Side-chain replacements in a minibinder against a Stomatobaculum transposon-transfer assisting protein

Target sequence: MAFSIEERTLIELYSDLESPSLEKVMQNTERNLPAIEDSELVEQLTSLLHKLSALTDADFRKIDFTDIIGY

Starting binder, 84 residues: REMTLYFGRARVGGRERNVYVVVDEDEPYYRVAVLDRGFRARIVPVEARSLREAVEEYFLAVGEDVSDAELDDIVAALRRARIR

Modelled complex:
Amino acid sequence: MAFSIEERTLIELYSDLESPSLEKVMQNTERNLPAIEDSELVEQLTSLLHKLSALTDADFRKIDFTDIIGY
Amino acid sequence: REMTLYFGRARVGGRERNVYVVVDEDEPYYRVAVLDRGFRARIVPVEARSLREAVEEYFLAVGEDVSDAELDDIVAALRRARIR
């Protein structure tokens, strides 16, 4: 399953810096979704949540973030 | 652990950009990303006292000039779309 650069940016932003996990990213996405008023962001996060729910932990760990520059 | 997401669209440098800020409510630590739709993303973790300071530190870290007016526009957009 392919993730866009925006999707991977959101995953990285929601990740716990010390211990990133699929469960935590999904929890953060679900927690924030009801408060969002921007329809484009609602669509992005809803799509992201559906795609994440289809992954295993192993699939999640294979997602490539090397083209996203972090510090 | 509770994280707050801010999202805003603002014109910076003649281009409309998506700005994402995530703050960890337990620590004064922000992660800022700015995307030019489909363009390379950069995530910069910054220590800041405010949303404005976090965005300013992002642009300093990536070496991009932004005006005070552009910073004001970004912050205004982010506050309108605050997400808990």

The site on the transposon-transfer assisting protein was largely helical. It included a mostly nonpolar surface around L10, L13 and Y14, a stretch running from N32 to the acidic E37, D38 and E40, and a short strand at I68 to G70 followed by Y71. The starting binder faced it with four strands. All structures and binding outcomes here were computational estimates, and none was measured. Each mutant was built on and compared with the best design so far, called the parent.

F7Y in the binder's first strand and A81S in its second helix made the modelled interaction much stronger. Tyrosine kept the phenylalanine's packing against target D38 and L41 and added a hydrogen bond to E40, as its hydroxyl allows. Binder position 81, previously without a stable contact, formed backbone hydrogen bonds with target E37 and D38, while binder M3 and L5 gained backbone bonds to target N32. A few packing contacts elsewhere were lost. Either replacement could have driven the gain, and both were carried forward.

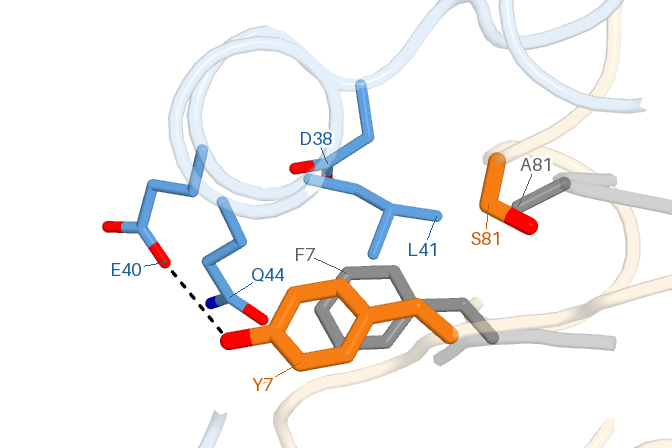
F7Y and A81S with target D38, E40, L41 and Q44, showing old side chains in gray, new ones in orange and target residues in blue. The close-ups each come from a single predicted structure, whose polar contacts are dashed; the text counts only contacts that most of the models share.

With R9K and R31K, the modelled interaction strengthened, and this mutant became the parent. Binder K9 preserved the salt bridge to target E40. On the third strand, binder K31 still lay against target L13 and bonded to the backbone of L13 and S15, now reaching that of E12 too. Lysine may have fitted these carbonyls better, though it was not tested alone.

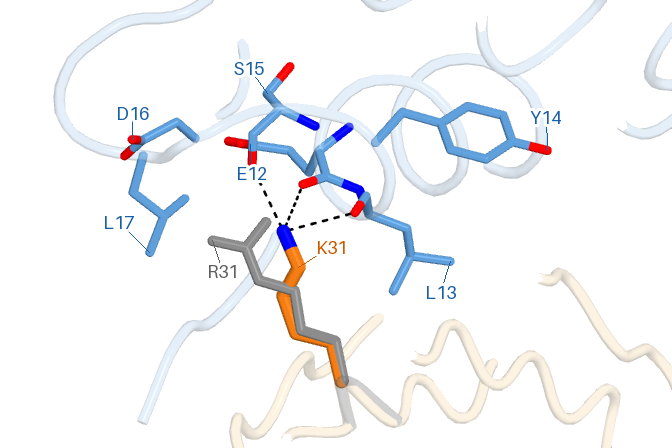
R31K beside the target stretch from E12 to L17.

F39V and A41V, in the fourth strand, left the modelled interaction about the same. Binder position 39 lost a marginal contact with target D67. V41 kept alanine's contacts with target I5 and I69, adding packing against I68 and a backbone bond with D67. These additions brought no net benefit, and the parent stayed.

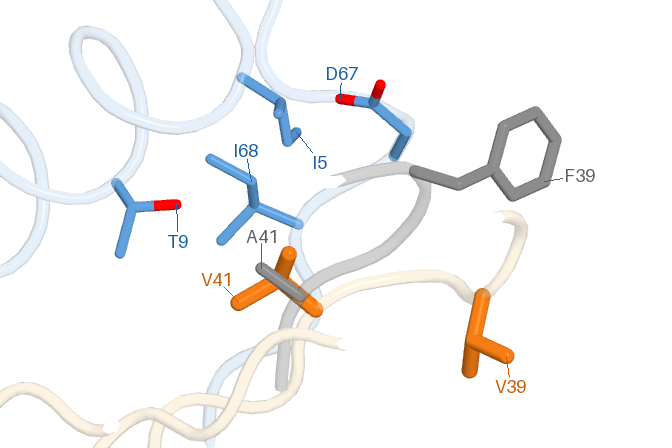
A41V and F39V with target I5, T9, D67 and I68.

Combining L35V, R42I and R82H also made little difference to the modelled interaction, so none was kept. The shorter V35 held target I5 and T9 but no longer reached E6. I42 packed against target I69 and Y71 without arginine's hydrogen bond to Y71, and H82 gave up the bond to target N32. Those bonds appeared dispensable.

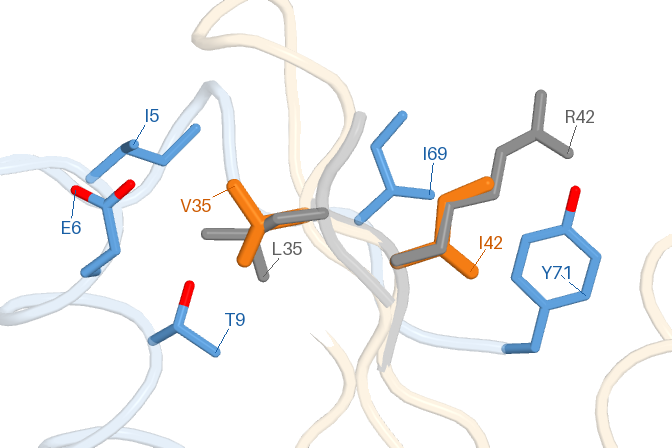
L35V and R42I with target I5, E6, T9, I69 and Y71.

The mutant carrying A33M, P45L and R82H had a much weaker modelled interaction and was dropped. In the parent, A33 rested against target L13, P45 grazed target Y71 and R82 bonded to target N32. The mutant could not be placed reliably on the target, so its contacts were unknown. Since R82H had just been tolerated, crowding by the long methionine was one plausible cause.

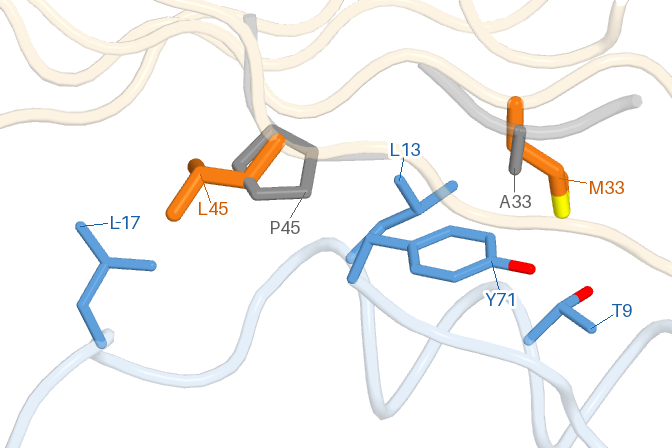
A33M and P45L with target T9, L13, L17 and Y71.

N18S with R82E weakened the modelled interaction. Binder N18 had only a faint contact with target E6 to lose. E82 lost the bond to target N32, and the backbone bonds from binder L5 to target N32 and from binder S81 to target E37 and D38 also disappeared. A negative charge near that acidic loop may have pushed the binder's tail away. Neither replacement was kept.

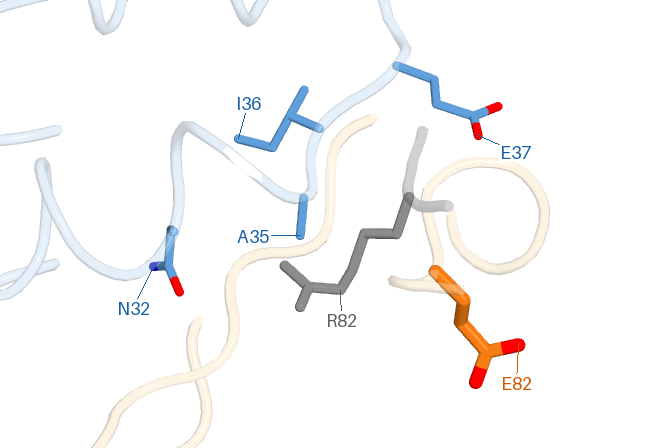
R82E with target N32, A35, I36 and E37.

After G38E and R40I, the modelled interaction was essentially unchanged, and the parent stood. Binder loop position 38 made no lasting contact as either residue. I40 lay against target I69 as arginine had, suggesting that this contact did not need a charge.

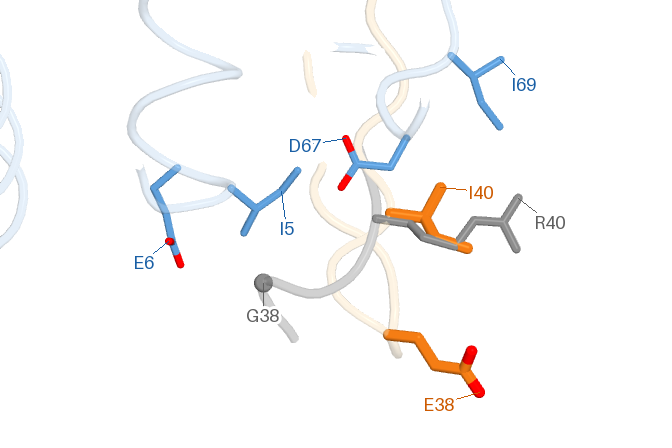
R40I and G38E with target I5, E6, D67 and I69.

L5I, F39D and Y58F together gave a stronger modelled interaction and were all adopted. The binder's new I5 retained packing against target Y14, N32 and L41 and the backbone bond to N32, but lacked leucine's reach to L10 and L45. Binder position 39 exchanged a slight contact with target D67 for one with target I5, while position 58, in the first helix, stayed out of the interface. The contacts did not explain the gain.

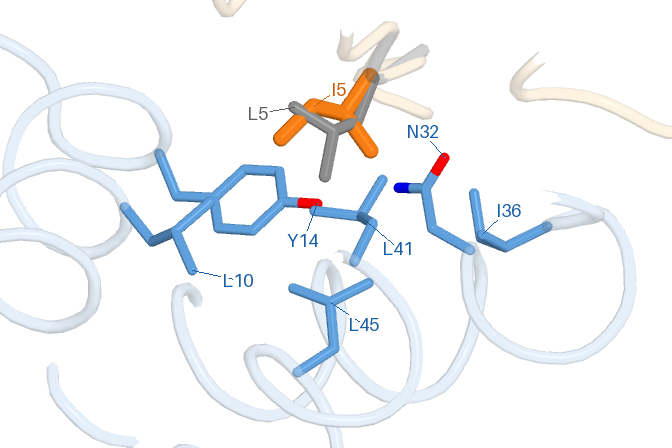
L5I among target L10, Y14, N32, I36, L41 and L45.

Y7R and V62G made the modelled interaction much weaker and were rejected. Binder R7 formed salt bridges with target D38 and E40 and still touched L41, while G62 lost valine's packing against target Y71. Charge pairing may have been a poor substitute for the tyrosine ring, but glycine could also have loosened the binder's first helix.

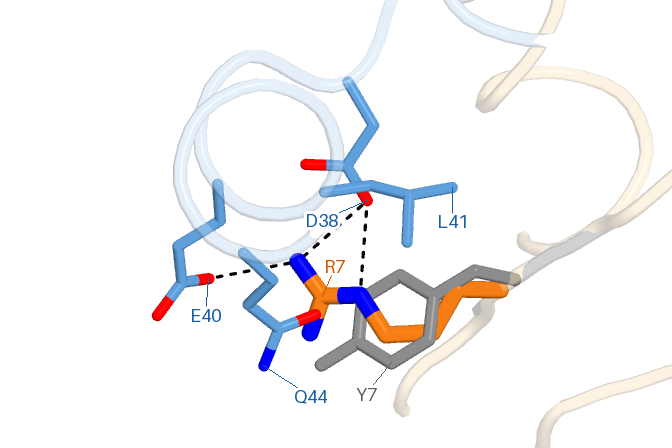
Y7R with target D38, E40, L41 and Q44.

R1G and P45V strengthened the modelled interaction, giving a new parent. The binder's N-terminal arginine had been close to target K24, another positive charge, and glycine removed that pairing. V45 lost only proline's glancing contact with target Y71. Relief of repulsion was a reasonable explanation, although the replacements were not separated.

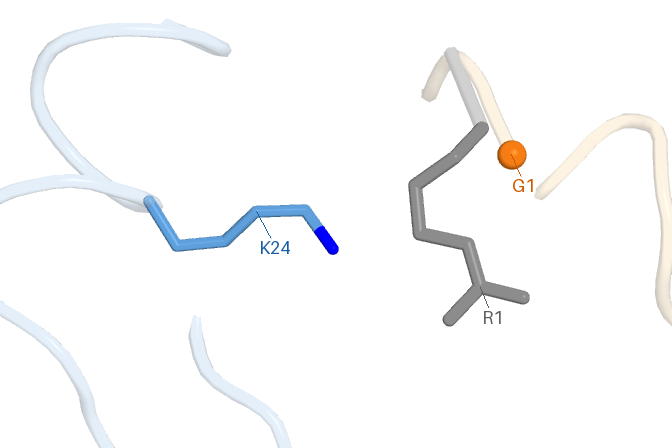
R1G with target K24.

Pairing Y7R with A41F left the modelled interaction far weaker, and the parent was retained. Binder R7 again formed salt bridges with target D38 and E40. F41 spread across target I5, E6 and T9 but lost alanine's packing against I68 and backbone bond with D67, and binder L35 lost contact with target I5. The bulky ring may have disturbed the strand pairing, adding to any cost of losing tyrosine.

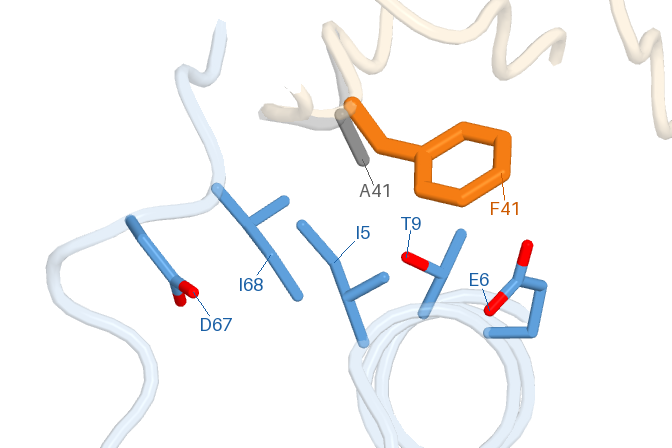
A41F with target I5, E6, T9, D67 and I68.

T4D and R84K had no appreciable effect on the modelled interaction and were not retained. Binder position 4 skimmed target N32 before and after, and position 84 lost a slight contact with target A35. Both seemed peripheral.

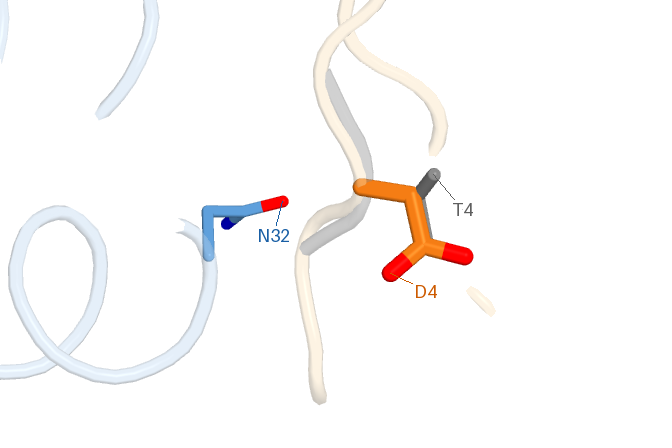
T4D beside target N32.

With Y7H and R40M, the modelled interaction became weaker, so the parent stayed. Binder H7 hydrogen-bonded to target D38 instead of E40 and packed against E40 and L41. M40 maintained the contact with target I69. That preserved contact, and the earlier tolerance of isoleucine there, made the smaller ring at binder position 7 the likelier cause.

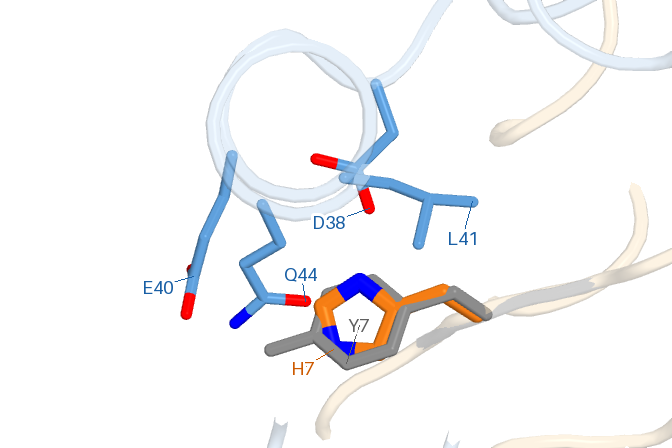
Y7H with target D38, E40, L41 and Q44.

I5Y, V44Q and V62F weakened the modelled interaction and were set aside. The binder shifted on the target. Its Y5 reached a hydrogen bond with target D16 but lost L41, and binder positions 3 and 5 lost their backbone bonds to target N32. The bond from binder Y7 to target E40 also went. Both valines had packed against target Y71, whereas Q44 only brushed it and F62 grazed target I69. Changes at either end of the site could have caused the shift.

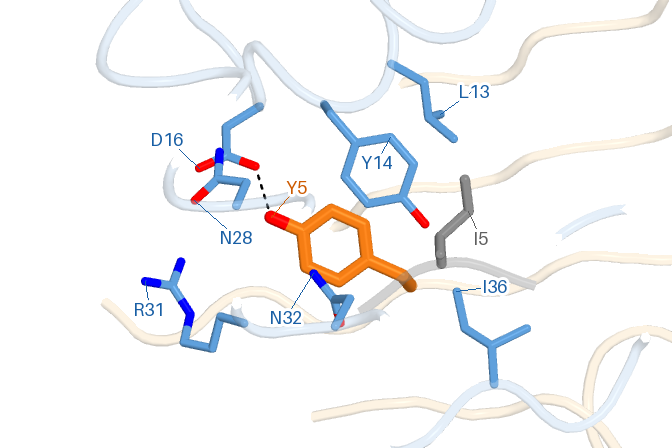
I5Y with target L13, Y14, D16, N28, R31, N32 and I36.

A33V and G38S produced a much weaker modelled interaction and were discarded. Binder V33 touched target T9 as well as L13, while S38, like glycine, had no stable partner. Farther away, binder I5 and R82 lost their bonds to target N32, and binder S81 lost its bond to target D38. Even a modestly larger side chain at position 33 may have propped the surfaces apart.

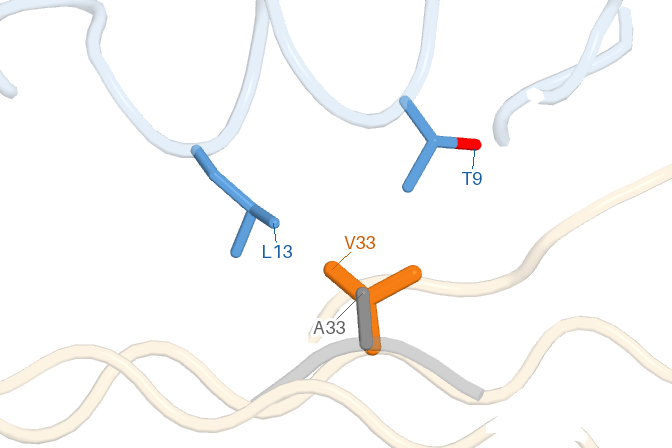
A33V beside target T9 and L13.

When Y7R, Y20L and K31R were combined, the modelled interaction weakened sharply, and none was kept. On the second strand, binder L20 still packed against target L10 and L13 but lost tyrosine's packing and hydrogen bond with Q44. Binder R31 made the same contacts as lysine, and R7 again paired with target D38 and E40. The loss of either binder tyrosine could have contributed.

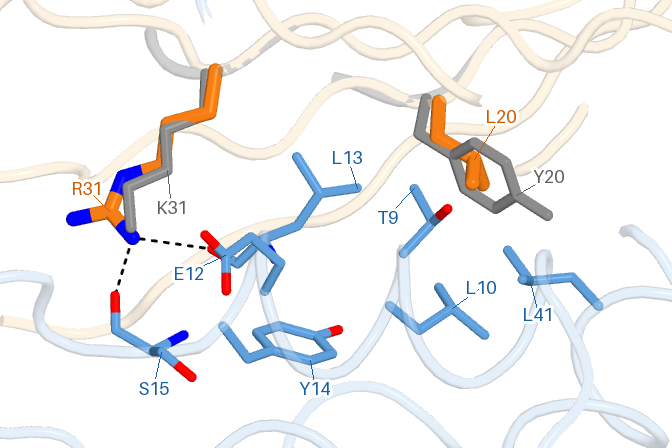
Y20L and K31R with target T9, L10, E12, L13, Y14, S15 and L41.

The I5V, A33L and R80I mutant showed a much weaker modelled interaction and did not replace the parent. Binder V5 lost packing against target L41 and the backbone bond to N32. L33 met target T9 in place of L13, and I80 lost a faint contact with target E37. Bonds from binder M3 to target N32 and binder Y7 to target E40 also disappeared. This again fitted crowding at position 33, though the shorter V5 may have shared the blame.

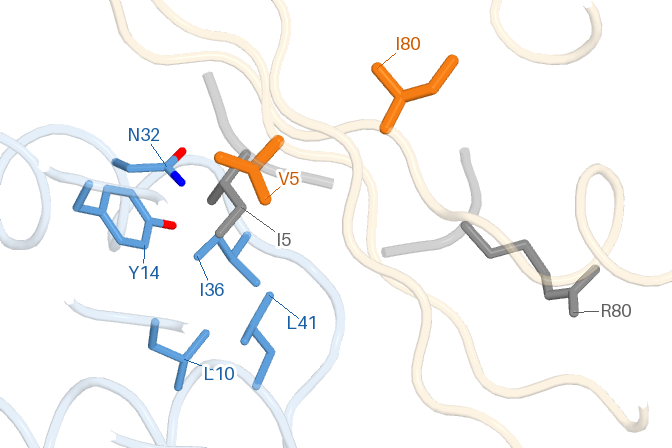
I5V and R80I with target L10, Y14, N32, I36 and L41.

E2H with Y7H made the modelled interaction weaker, leaving the parent in place. Binder H2 gained packing against target R31, where glutamate had made no stable contact. H7 once more bonded to target D38 rather than E40. Seeing the same outcome with a different accompanying replacement supported a preference for tyrosine over histidine.

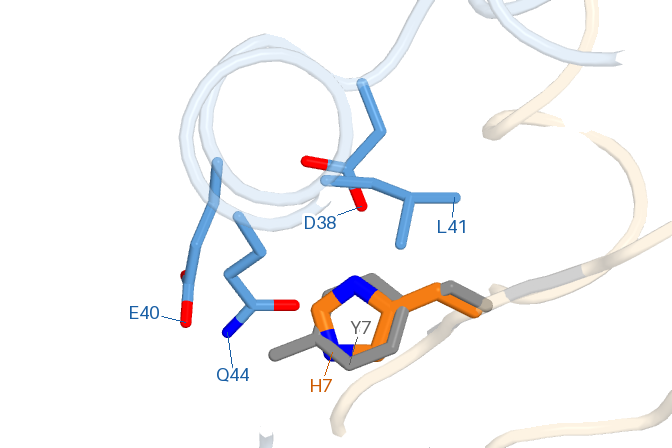
Y7H beside target D38, E40, L41 and Q44.

A41F and I43P weakened the modelled interaction and were not carried forward. Binder A41 had made backbone bonds with target D67 and I69, and binder I43 with target I69 and Y71. All were lost, although F41 touched target I69 and P43 still met target E12 and L13. Binder V44 also lost its packing against target Y71. Proline lacks a backbone amide hydrogen and fits poorly in strands, so it probably helped break the pairing.

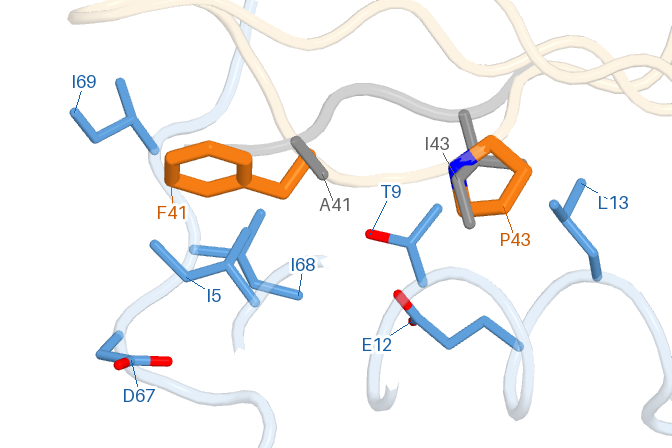
I43P and A41F with target I5, T9, E12, L13, D67, I68 and I69.

The best design overall carried R1G, L5I, F7Y, R9K, R31K, F39D, P45V, Y58F and A81S. Its modelled interaction was much stronger than that of the starting binder, and its interface was predicted with confidence.

Final binder: GEMTIYYGKARVGGRERNVYVVVDEDEPYYKVAVLDRGDRARIVVVEARSLREAVEEFFLAVGEDVSDAELDDIVAALRRSRIR

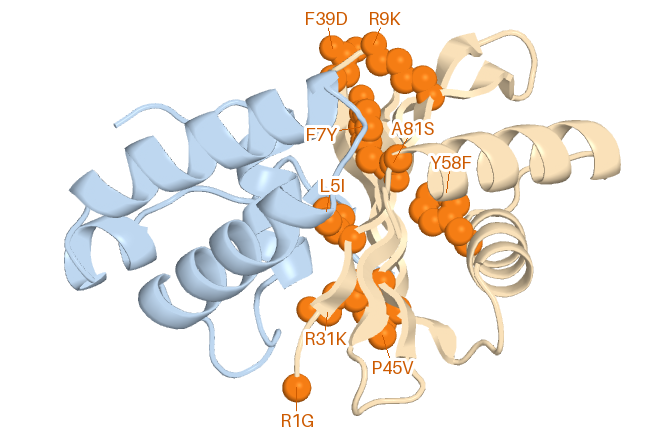
The whole final complex, with the target in pale blue, the binder in pale orange and side chains that differ from the start as orange spheres.

Taken together, the predictions favored a binder whose first strand lay closely along the target, with M3 and I5 against target Y14 and their backbones bonded to target N32. A medium-sized aliphatic side chain suited binder position 5, and tyrosine suited position 7, where it combined packing against target D38 and L41 with a hydrogen bond to E40. Binder K9 supplied a salt bridge to the same glutamate, and the backbone at S81 and I83 held the target from A35 to D38.

Around target L13, the favored arrangement had binder Y20, which also bonded to target Q44, nonpolar V22 and I43, lysine at 31 facing the target backbone, and a small alanine at 33. The fourth strand paired with target D67, I69 and Y71 through a small residue at binder position 41 and an intact backbone at 43, while binder V44 and V62 covered target Y71. Binder positions 4, 40, 42 and 84 tolerated change.

The predictions disfavored mutants with a larger residue at binder position 33, arginine or histidine at 7, or phenylalanine at 41. Single mutants also cautioned against tyrosine or valine at 5, leucine at 20, proline at 43 and glutamate at 82, and neither replacement of V62 fared well. Because replacements always came in groups, these preferences remained inferences, firmest where they recurred. New salt bridges or extra packing did not reliably strengthen the modelled interaction, and it often weakened when the backbone bonds to the target were lost.